The target is a response regulatory domain-containing protein from Cyanophyceae, possibly a single domain of a longer chain.

Target sequence: MMSKKILVVDDDEAIREVIKSCLEELAAWEVLLAASGLEGLRIANSEPLDAILLDISMPEMNGIEMLRKLQENYPAREIPVFLLTGRVLSGDRQPFLQLPQVVGVIVKPFNAIKLVEQVAHCLGWKLEFL

The starting design is an 84-residue minibinder: QRLQEIIDRILRRLFERAAAKARAARRRSGGGDDDEDIREYFREMFTKLFRRLAEQFFPEEDDGDLFADFLDSYKDYEKEFERL

Predicted starting complex, target first:
């Protein structure tokens, strides 16, 4: 079974490094990291990604802008996106849940095992070691 | 496989990455007066990684031996940083 390639976009270096290590050890996925929405968009336009984990809880609209720009570009607009957030999405953020590219929302802090299971379940991926 | 073994592998990977950065920084400094500052910077970086990893596996609900073993691992890595 081919390994999945996941892009993680989060401005916290420690979170990026830990999520990368967890996903690689728990699921054997290949993980790419971006510190910003701009870097994430560049990678999404140049790499054959199977999914994106995108932090939108940052105080700037960096992740939201990335999500909007992904919608403008083929084939990047076809890559499924899970939103990572430090809070429950409500009000002004509910329209982002309706974008077809957004396939799930993951609230921080999260359990690494449940994160892997949620992504795999939502996308129909089989986990060899779980 | 046992969750303990997975957590141990992740911790070792995170430590080795931080230690490699510390060694590279010391080589660039030439072993000067900045070595203690370099060591402390990368110790603090590893501490942040350790706390983030705890959030992934022990998000306020841990009451077992696995969490105690995890905390003991930090003490061992802290001693390894003293030797860098």
């Amino acid at each position: 079974m081919m390994s999945k390639k996941i892009l993680v976009v989060d401005d916290d270096e420690a979170i990026r490094e830990v999520i990368k290590s967890c996903l690689e050890e728990l699921a054997a996925w290949e993980v790419l990291l971006a510190a910003s929405g701009l870097e994430g968009l560049r990678i999404a336009n140049s790499e054959p990604l199977d999914a994106i984990l995108l932090d939108i809880s940052m105080p700037e609209m960096n992740g939201i802008e990335m999500l909007r720009k992904l919608q403008e570009n083929y084939p990047a607009r076809e890559i499924p996106v899970f939103l990572l957030t430090g809070r429950v999405l409500s009000g002004d953020r509910q329209p982002f849940l309706q974008l077809p590219q957004v396939v799930g929302v993951i609230v921080k802090p999260f359990n690494a095992i449940k994160l892997v299971e949620q992504v795999a379940h939502c996308l129909g991926w089989k986990l060899e070691f779980l | 496989q046992r969750l303990q073994e997975i957590i141990d592998r992740i911790l070792r990977r995170l430590f080795e990455r931080a230690a490699a950065k510390a060694r590279a920084a010391r080589r660039r400094s030439g072993g000067g007066d900045d070595d203690e500052d370099i060591r402390e910077y990368f110790r603090e970086m590893f501490t942040k990684l350790f706390r983030r990893l705890a959030e992934q596996f022990f998000p306020e609900e841990d009451d077992g031996d696995l969490f105690a073993d995890f905390l003991d691992s930090y003490k061992d890595y802290e001693k390894e940083f003293e030797r860098l």

The site spans the target's Asp12 to Leu26, a mostly helical stretch mixing acidic and nonpolar residues, along with Pro109 to Ile113 and Phe129. The binder meets it with its first two helices. All structures and binding effects described here are predicted by computation, not measured in a laboratory. Each round mutates the working design, the best binder so far.

## Round 1: Position 14

Leu14Glu ranks far lower than the starting design and is dropped. In helix 1, the leucine packs against the target's Glu17 and Val18. Glutamate gives up that packing and, although it hydrogen-bonds to target Ser21, places a negative charge near Glu17. Lost nonpolar contact and repulsion probably both contribute.

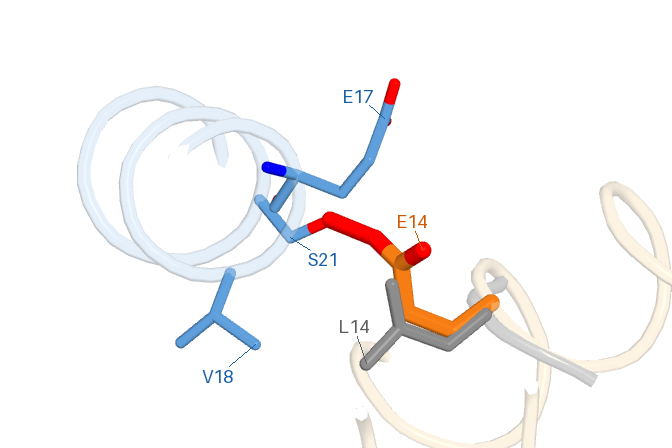
Leu14Glu beside target Glu17, Val18 and Ser21, with the old side chain gray, the new one orange and target residues blue. Only one of the repeated predictions is pictured each time, with dashes for its possible hydrogen bonds; the discussion ignores those that don't recur across predictions.

## Round 2: Positions 9 and 49

Arg9Asn/Leu49Ile is computed to be unfavorable and is set aside. In helix 1, asparagine replaces a salt bridge to target Glu25 with a neutral hydrogen bond. In helix 2, isoleucine keeps leucine's contacts with target Ala14 and Glu17. Elsewhere, the helix loses packing against target Val18 and Cys22. Either mutation could be responsible.

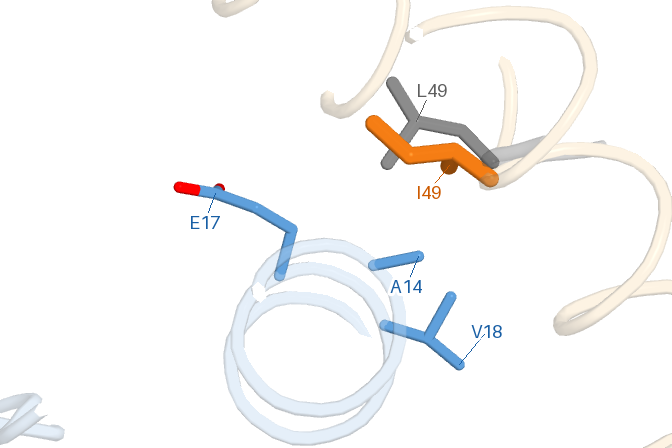
Leu49Ile with target Ala14, Glu17 and Val18.

## Round 3: Position 3

Leu3Asn is predicted to impair binding, so leucine stays. Both side chains only graze target Ile113, and the contacts offer no clear explanation, though binder Gln56 stops packing against target Cys22. Asparagine's poor fit for helices may unsettle the start of helix 1.

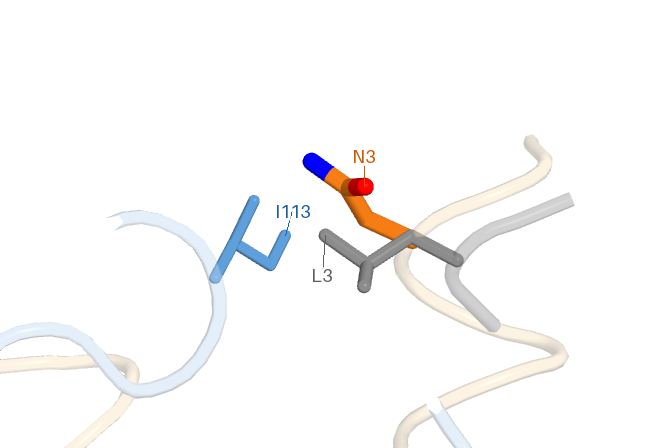
Leu3Asn near target Ile113.

## Round 4: Position 55

Glu55Gln ranks higher and enters the working design. This helix 2 residue brushes target Phe110 before the mutation, and both Phe110 and Asn111 after it. Such faint contacts explain little, but removing a negative charge may help near an acidic site.

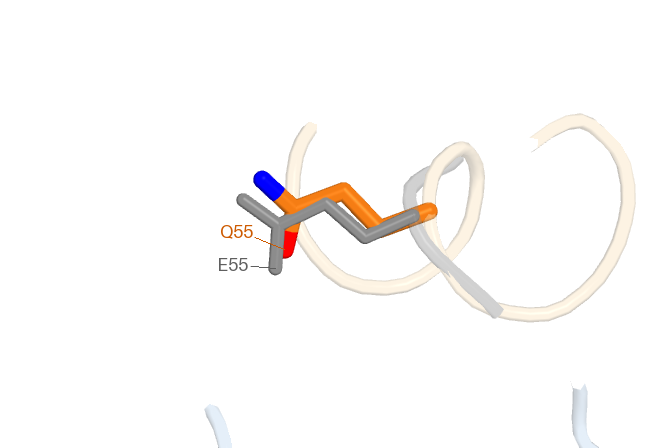
Glu55Gln, with no target residue close enough to draw.

## Round 5: Positions 33 and 52

Asp33Met/Arg52Ile is predicted to improve binding, and both mutations are carried forward. Loop position 33 has no lasting target contact with either residue. In helix 2, Arg52 packs against the target's Ala14, Ile15 and Val18 and forms a salt bridge with its Asp12. Isoleucine keeps the packing, while binder Lys48 takes over the salt bridge. A nonpolar side chain plausibly suits this patch better, but the pair is only tested together.

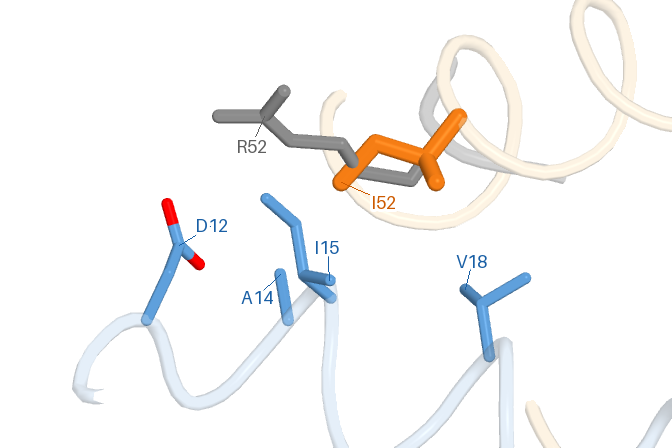
Arg52Ile with target Asp12, Ala14, Ile15 and Val18.

## Round 6: Position 56

Gln56Ala is computed to be favorable and joins the working design. Glutamine, late in helix 2, packs against the target's Cys22, Phe110 and Ala112 and hydrogen-bonds to the backbone of the latter two. Alanine retains the packing on Phe110 and Ala112, plus a backbone-to-backbone hydrogen bond with Ala112.

Binder Ile52 now reaches target Phe110 and binder Gln55 packs on target Pro109, although binder Leu53 eases off target Val18. The smaller residue seems to let the helix settle against the target's loop, outweighing the lost side-chain hydrogen bonds.

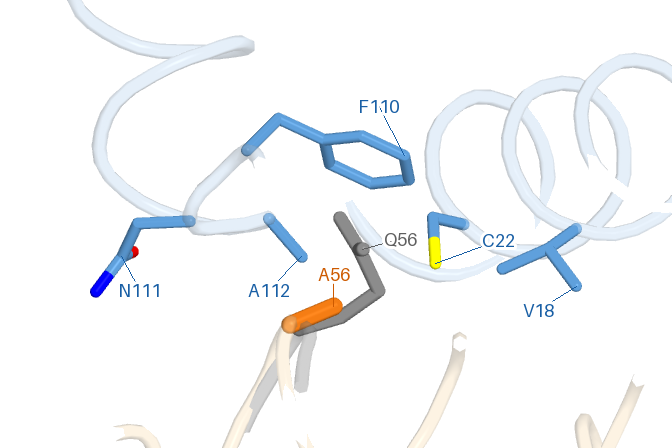
Gln56Ala with target Val18, Cys22, Phe110, Asn111 and Ala112.

## Round 7: Positions 74 and 82

Tyr74Phe/Glu82Met ranks about level with the working design and is not adopted. Both positions lie in helix 3 and make no persistent target contact before or after, which fits the neutral result.

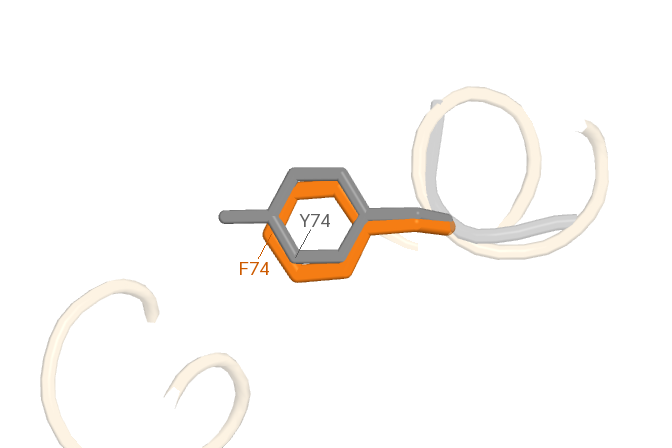
Tyr74Phe, with no target residue near enough to show.

## Round 8: Positions 13 and 49

With Arg13Lys/Leu49Met, predicted binding is essentially unchanged, and the working design stands. In helix 1, lysine preserves the salt bridges to target Glu24 and Glu25 and avoids arginine's closeness to the positive target Lys20, but packs less widely. Methionine extends position 49's contact from target Ala14 to Glu17 and Val18. Meanwhile, binder Lys48 loses its salt bridge and binder Arg17 approaches target Lys20, so gains and losses may cancel.

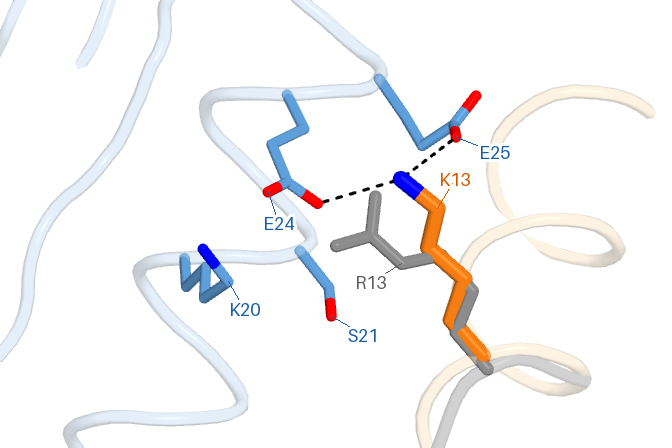
Arg13Lys with target Lys20, Ser21, Glu24 and Glu25.

## Round 9: Positions 6 and 57

Ile6Leu/Phe57Pro ranks much lower and is discarded. Ile6 in helix 1 rests on the target's Glu25 and Leu26, while Phe57 at the end of helix 2 covers its Cys22, Leu26 and Ala112. The variant cannot be placed reliably on the target. Proline is the likelier culprit, since it removes the aromatic ring and disrupts helices, but its effect is not isolated.

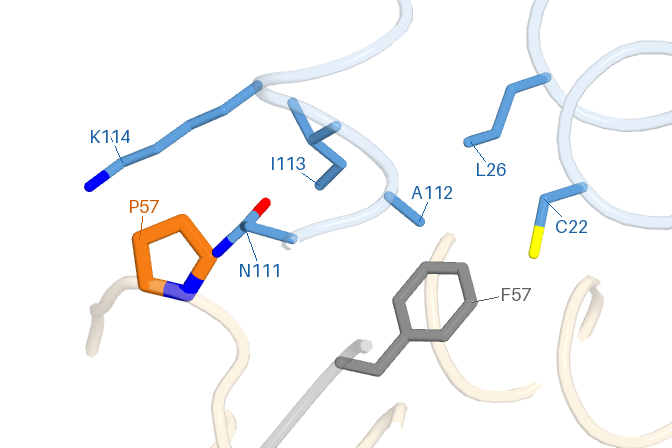
Phe57Pro laid onto the earlier design's pose, with target Cys22, Leu26, Asn111, Ala112, Ile113 and Lys114.

## Round 10: Positions 2 and 14

Arg2Met/Leu14Tyr is computed to be strongly unfavorable, and neither mutation is kept. Methionine loses arginine's hydrogen bond to the backbone of target Phe129. Tyrosine still packs on target Val18 and hydrogen-bonds to target Ser21 and the Glu17 backbone. However, binder Ile6, Arg9 and Ile10 each lose some packing. The bulky ring may pry helix 1 away, though the change at position 2 could also contribute.

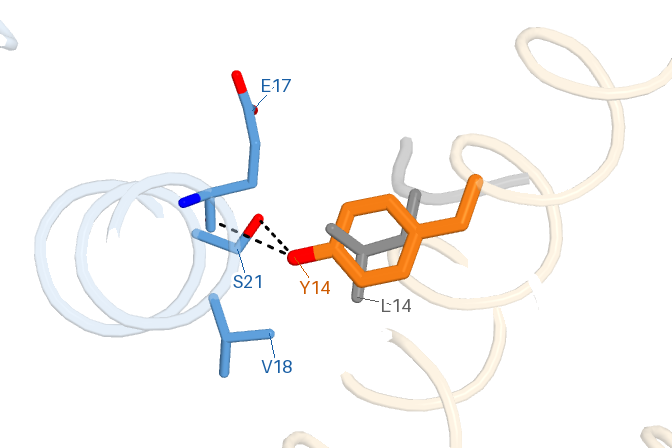
Leu14Tyr with target Glu17, Val18 and Ser21.

## Round 11: Positions 6 and 10

Ile6Arg/Ile10Arg is predicted to impair binding severely and is dropped. Between them, these isoleucines cover the target's Ser21, Cys22, Glu25 and Leu26. With the arginines, no dependable binding geometry emerges. Despite the acidic residues nearby, this strip appears to need nonpolar packing more than added positive charge.

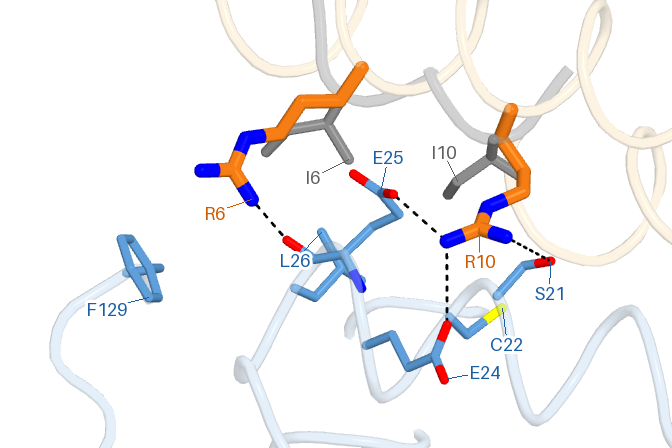
Ile6Arg/Ile10Arg with target Ser21, Cys22, Glu24, Glu25, Leu26 and Phe129.

## Round 12: Position 57

Phe57Arg ranks far below the working design, which keeps its phenylalanine. Arginine abandons the packing on target Cys22, Leu26 and Ala112 and only skims target Asn111. The binder shifts, and its Arg13 loses packing on target Glu24 and Glu25. This single mutation suggests that the ring anchors helix 2 on a nonpolar patch.

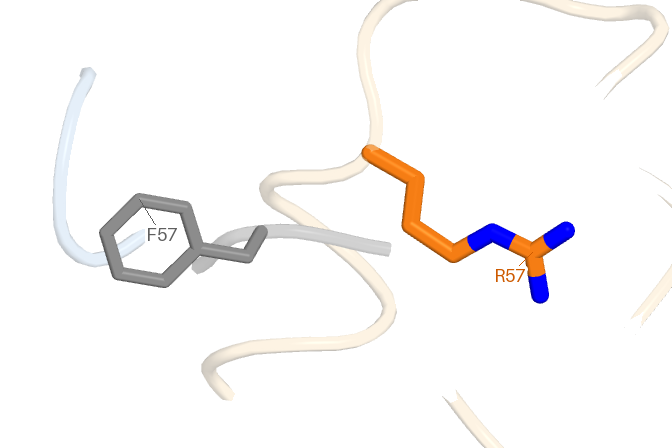
Phe57Arg, with the old binder laid onto the new pose and no target residue close enough to draw.

## Round 13: Position 59

Pro59Arg is computed to be roughly neutral and is not retained. In the loop after helix 2, either residue makes only glancing contact with target Asn111. The added charge finds no steady partner.

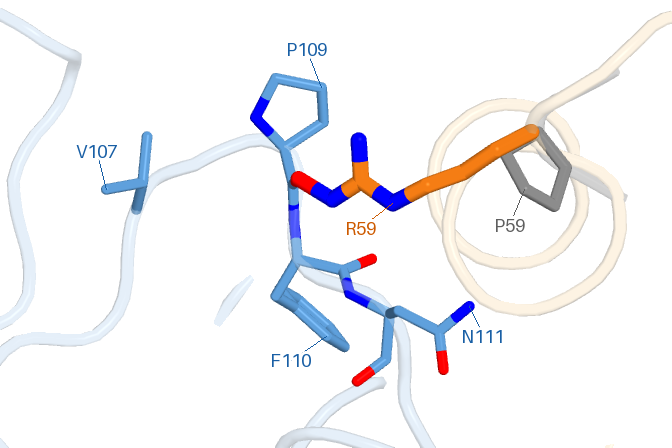
Pro59Arg with target Val107, Pro109, Phe110 and Asn111.

## Round 14: Position 56

Ala56Lys is computed to be highly unfavorable, so alanine remains. Lysine loses the packing on target Phe110 and Ala112, and the backbone hydrogen bond moves from Ala112 to Phe110. Binder Leu53 and Phe57 gain contact with target Val18, but binder Leu14 and Lys21 lose packing and Lys48 loses its salt bridge. As with glutamine, a long side chain seems to seat the helix less well, and here charge may add to the cost.

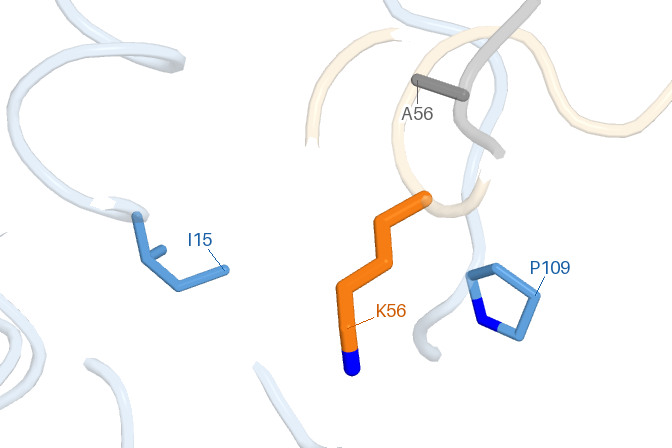
Ala56Lys, with the old binder laid onto the new pose, beside target Ile15 and Pro109.

## Round 15: Positions 21 and 53

Lys21His/Leu53Lys is predicted to weaken binding sharply and is discarded. Lys21 in helix 1 forms a salt bridge with target Glu13, while Leu53 in helix 2 lightly touches target Val18 and Cys22. The variant's position on the target is too uncertain to read contacts from. A mostly neutral histidine would weaken the charge pairing, and lysine would bring charge to a nonpolar surface. Either could matter.

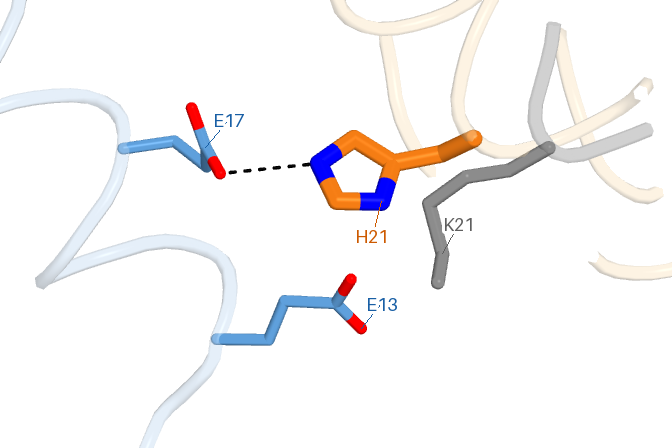
Lys21His with target Glu13 and Glu17.

## Round 16: Positions 13 and 17

Arg13Lys/Arg17Gln ranks about the same, leaving the working design as it is. Lysine again holds the salt bridges to target Glu24 and Glu25. Further along helix 1, glutamine trades Arg17's salt bridges with target Glu13 and Glu17 for a hydrogen bond to Glu17. Those salt bridges appear dispensable in this combination, perhaps because they are exposed to water.

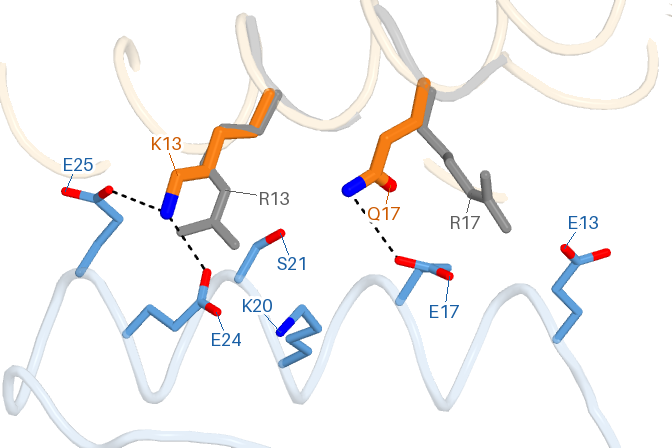
Arg13Lys/Arg17Gln with target Glu13, Glu17, Lys20, Ser21, Glu24 and Glu25.

## What the predictions favor

The best design is the one from round 6, carrying Asp33Met/Arg52Ile/Glu55Gln/Gln56Ala. It ranks far higher than the start, and its interface is predicted with confidence.

Final sequence: QRLQEIIDRILRRLFERAAAKARAARRRSGGGMDDEDIREYFREMFTKLFRILAQAFFPEEDDGDLFADFLDSYKDYEKEFERL

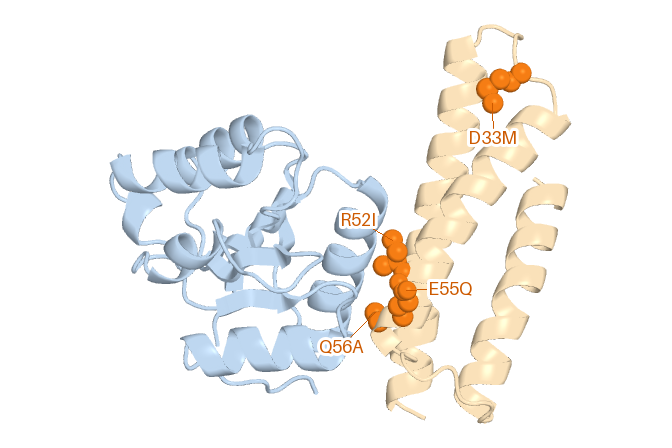
The final complex, with the target pale blue, the binder pale orange and the side chains that differ from the start as orange spheres.

The predictions favor a nonpolar center. Binder Ile6, Ile10 and Leu14 lie along the target's helix from Val18 to Leu26, Ile52 covers target Ala14, Ile15, Val18 and Phe110, and Phe57 covers target Cys22, Leu26 and Ala112. Beside the target's loop, they favor small alanine at binder position 56 and neutral glutamine at 55.

Around this center, positive binder residues meet the target's acids: Arg9 with Glu25, Arg13 with Glu24 and Glu25, Lys21 with Glu13, and Lys48 with Asp12. This rim shows some tolerance, accepting lysine at binder position 13 and, alongside it, glutamine at 17.

The predictions argue against charge at binder positions 14, 56 and 57, and against asparagine at 3. Paired mutations also caution against charge at 6, 10 and 53, a bulky ring at 14 and proline at 57. Extra hydrogen bonds do not appear to make up for disturbed packing on this target.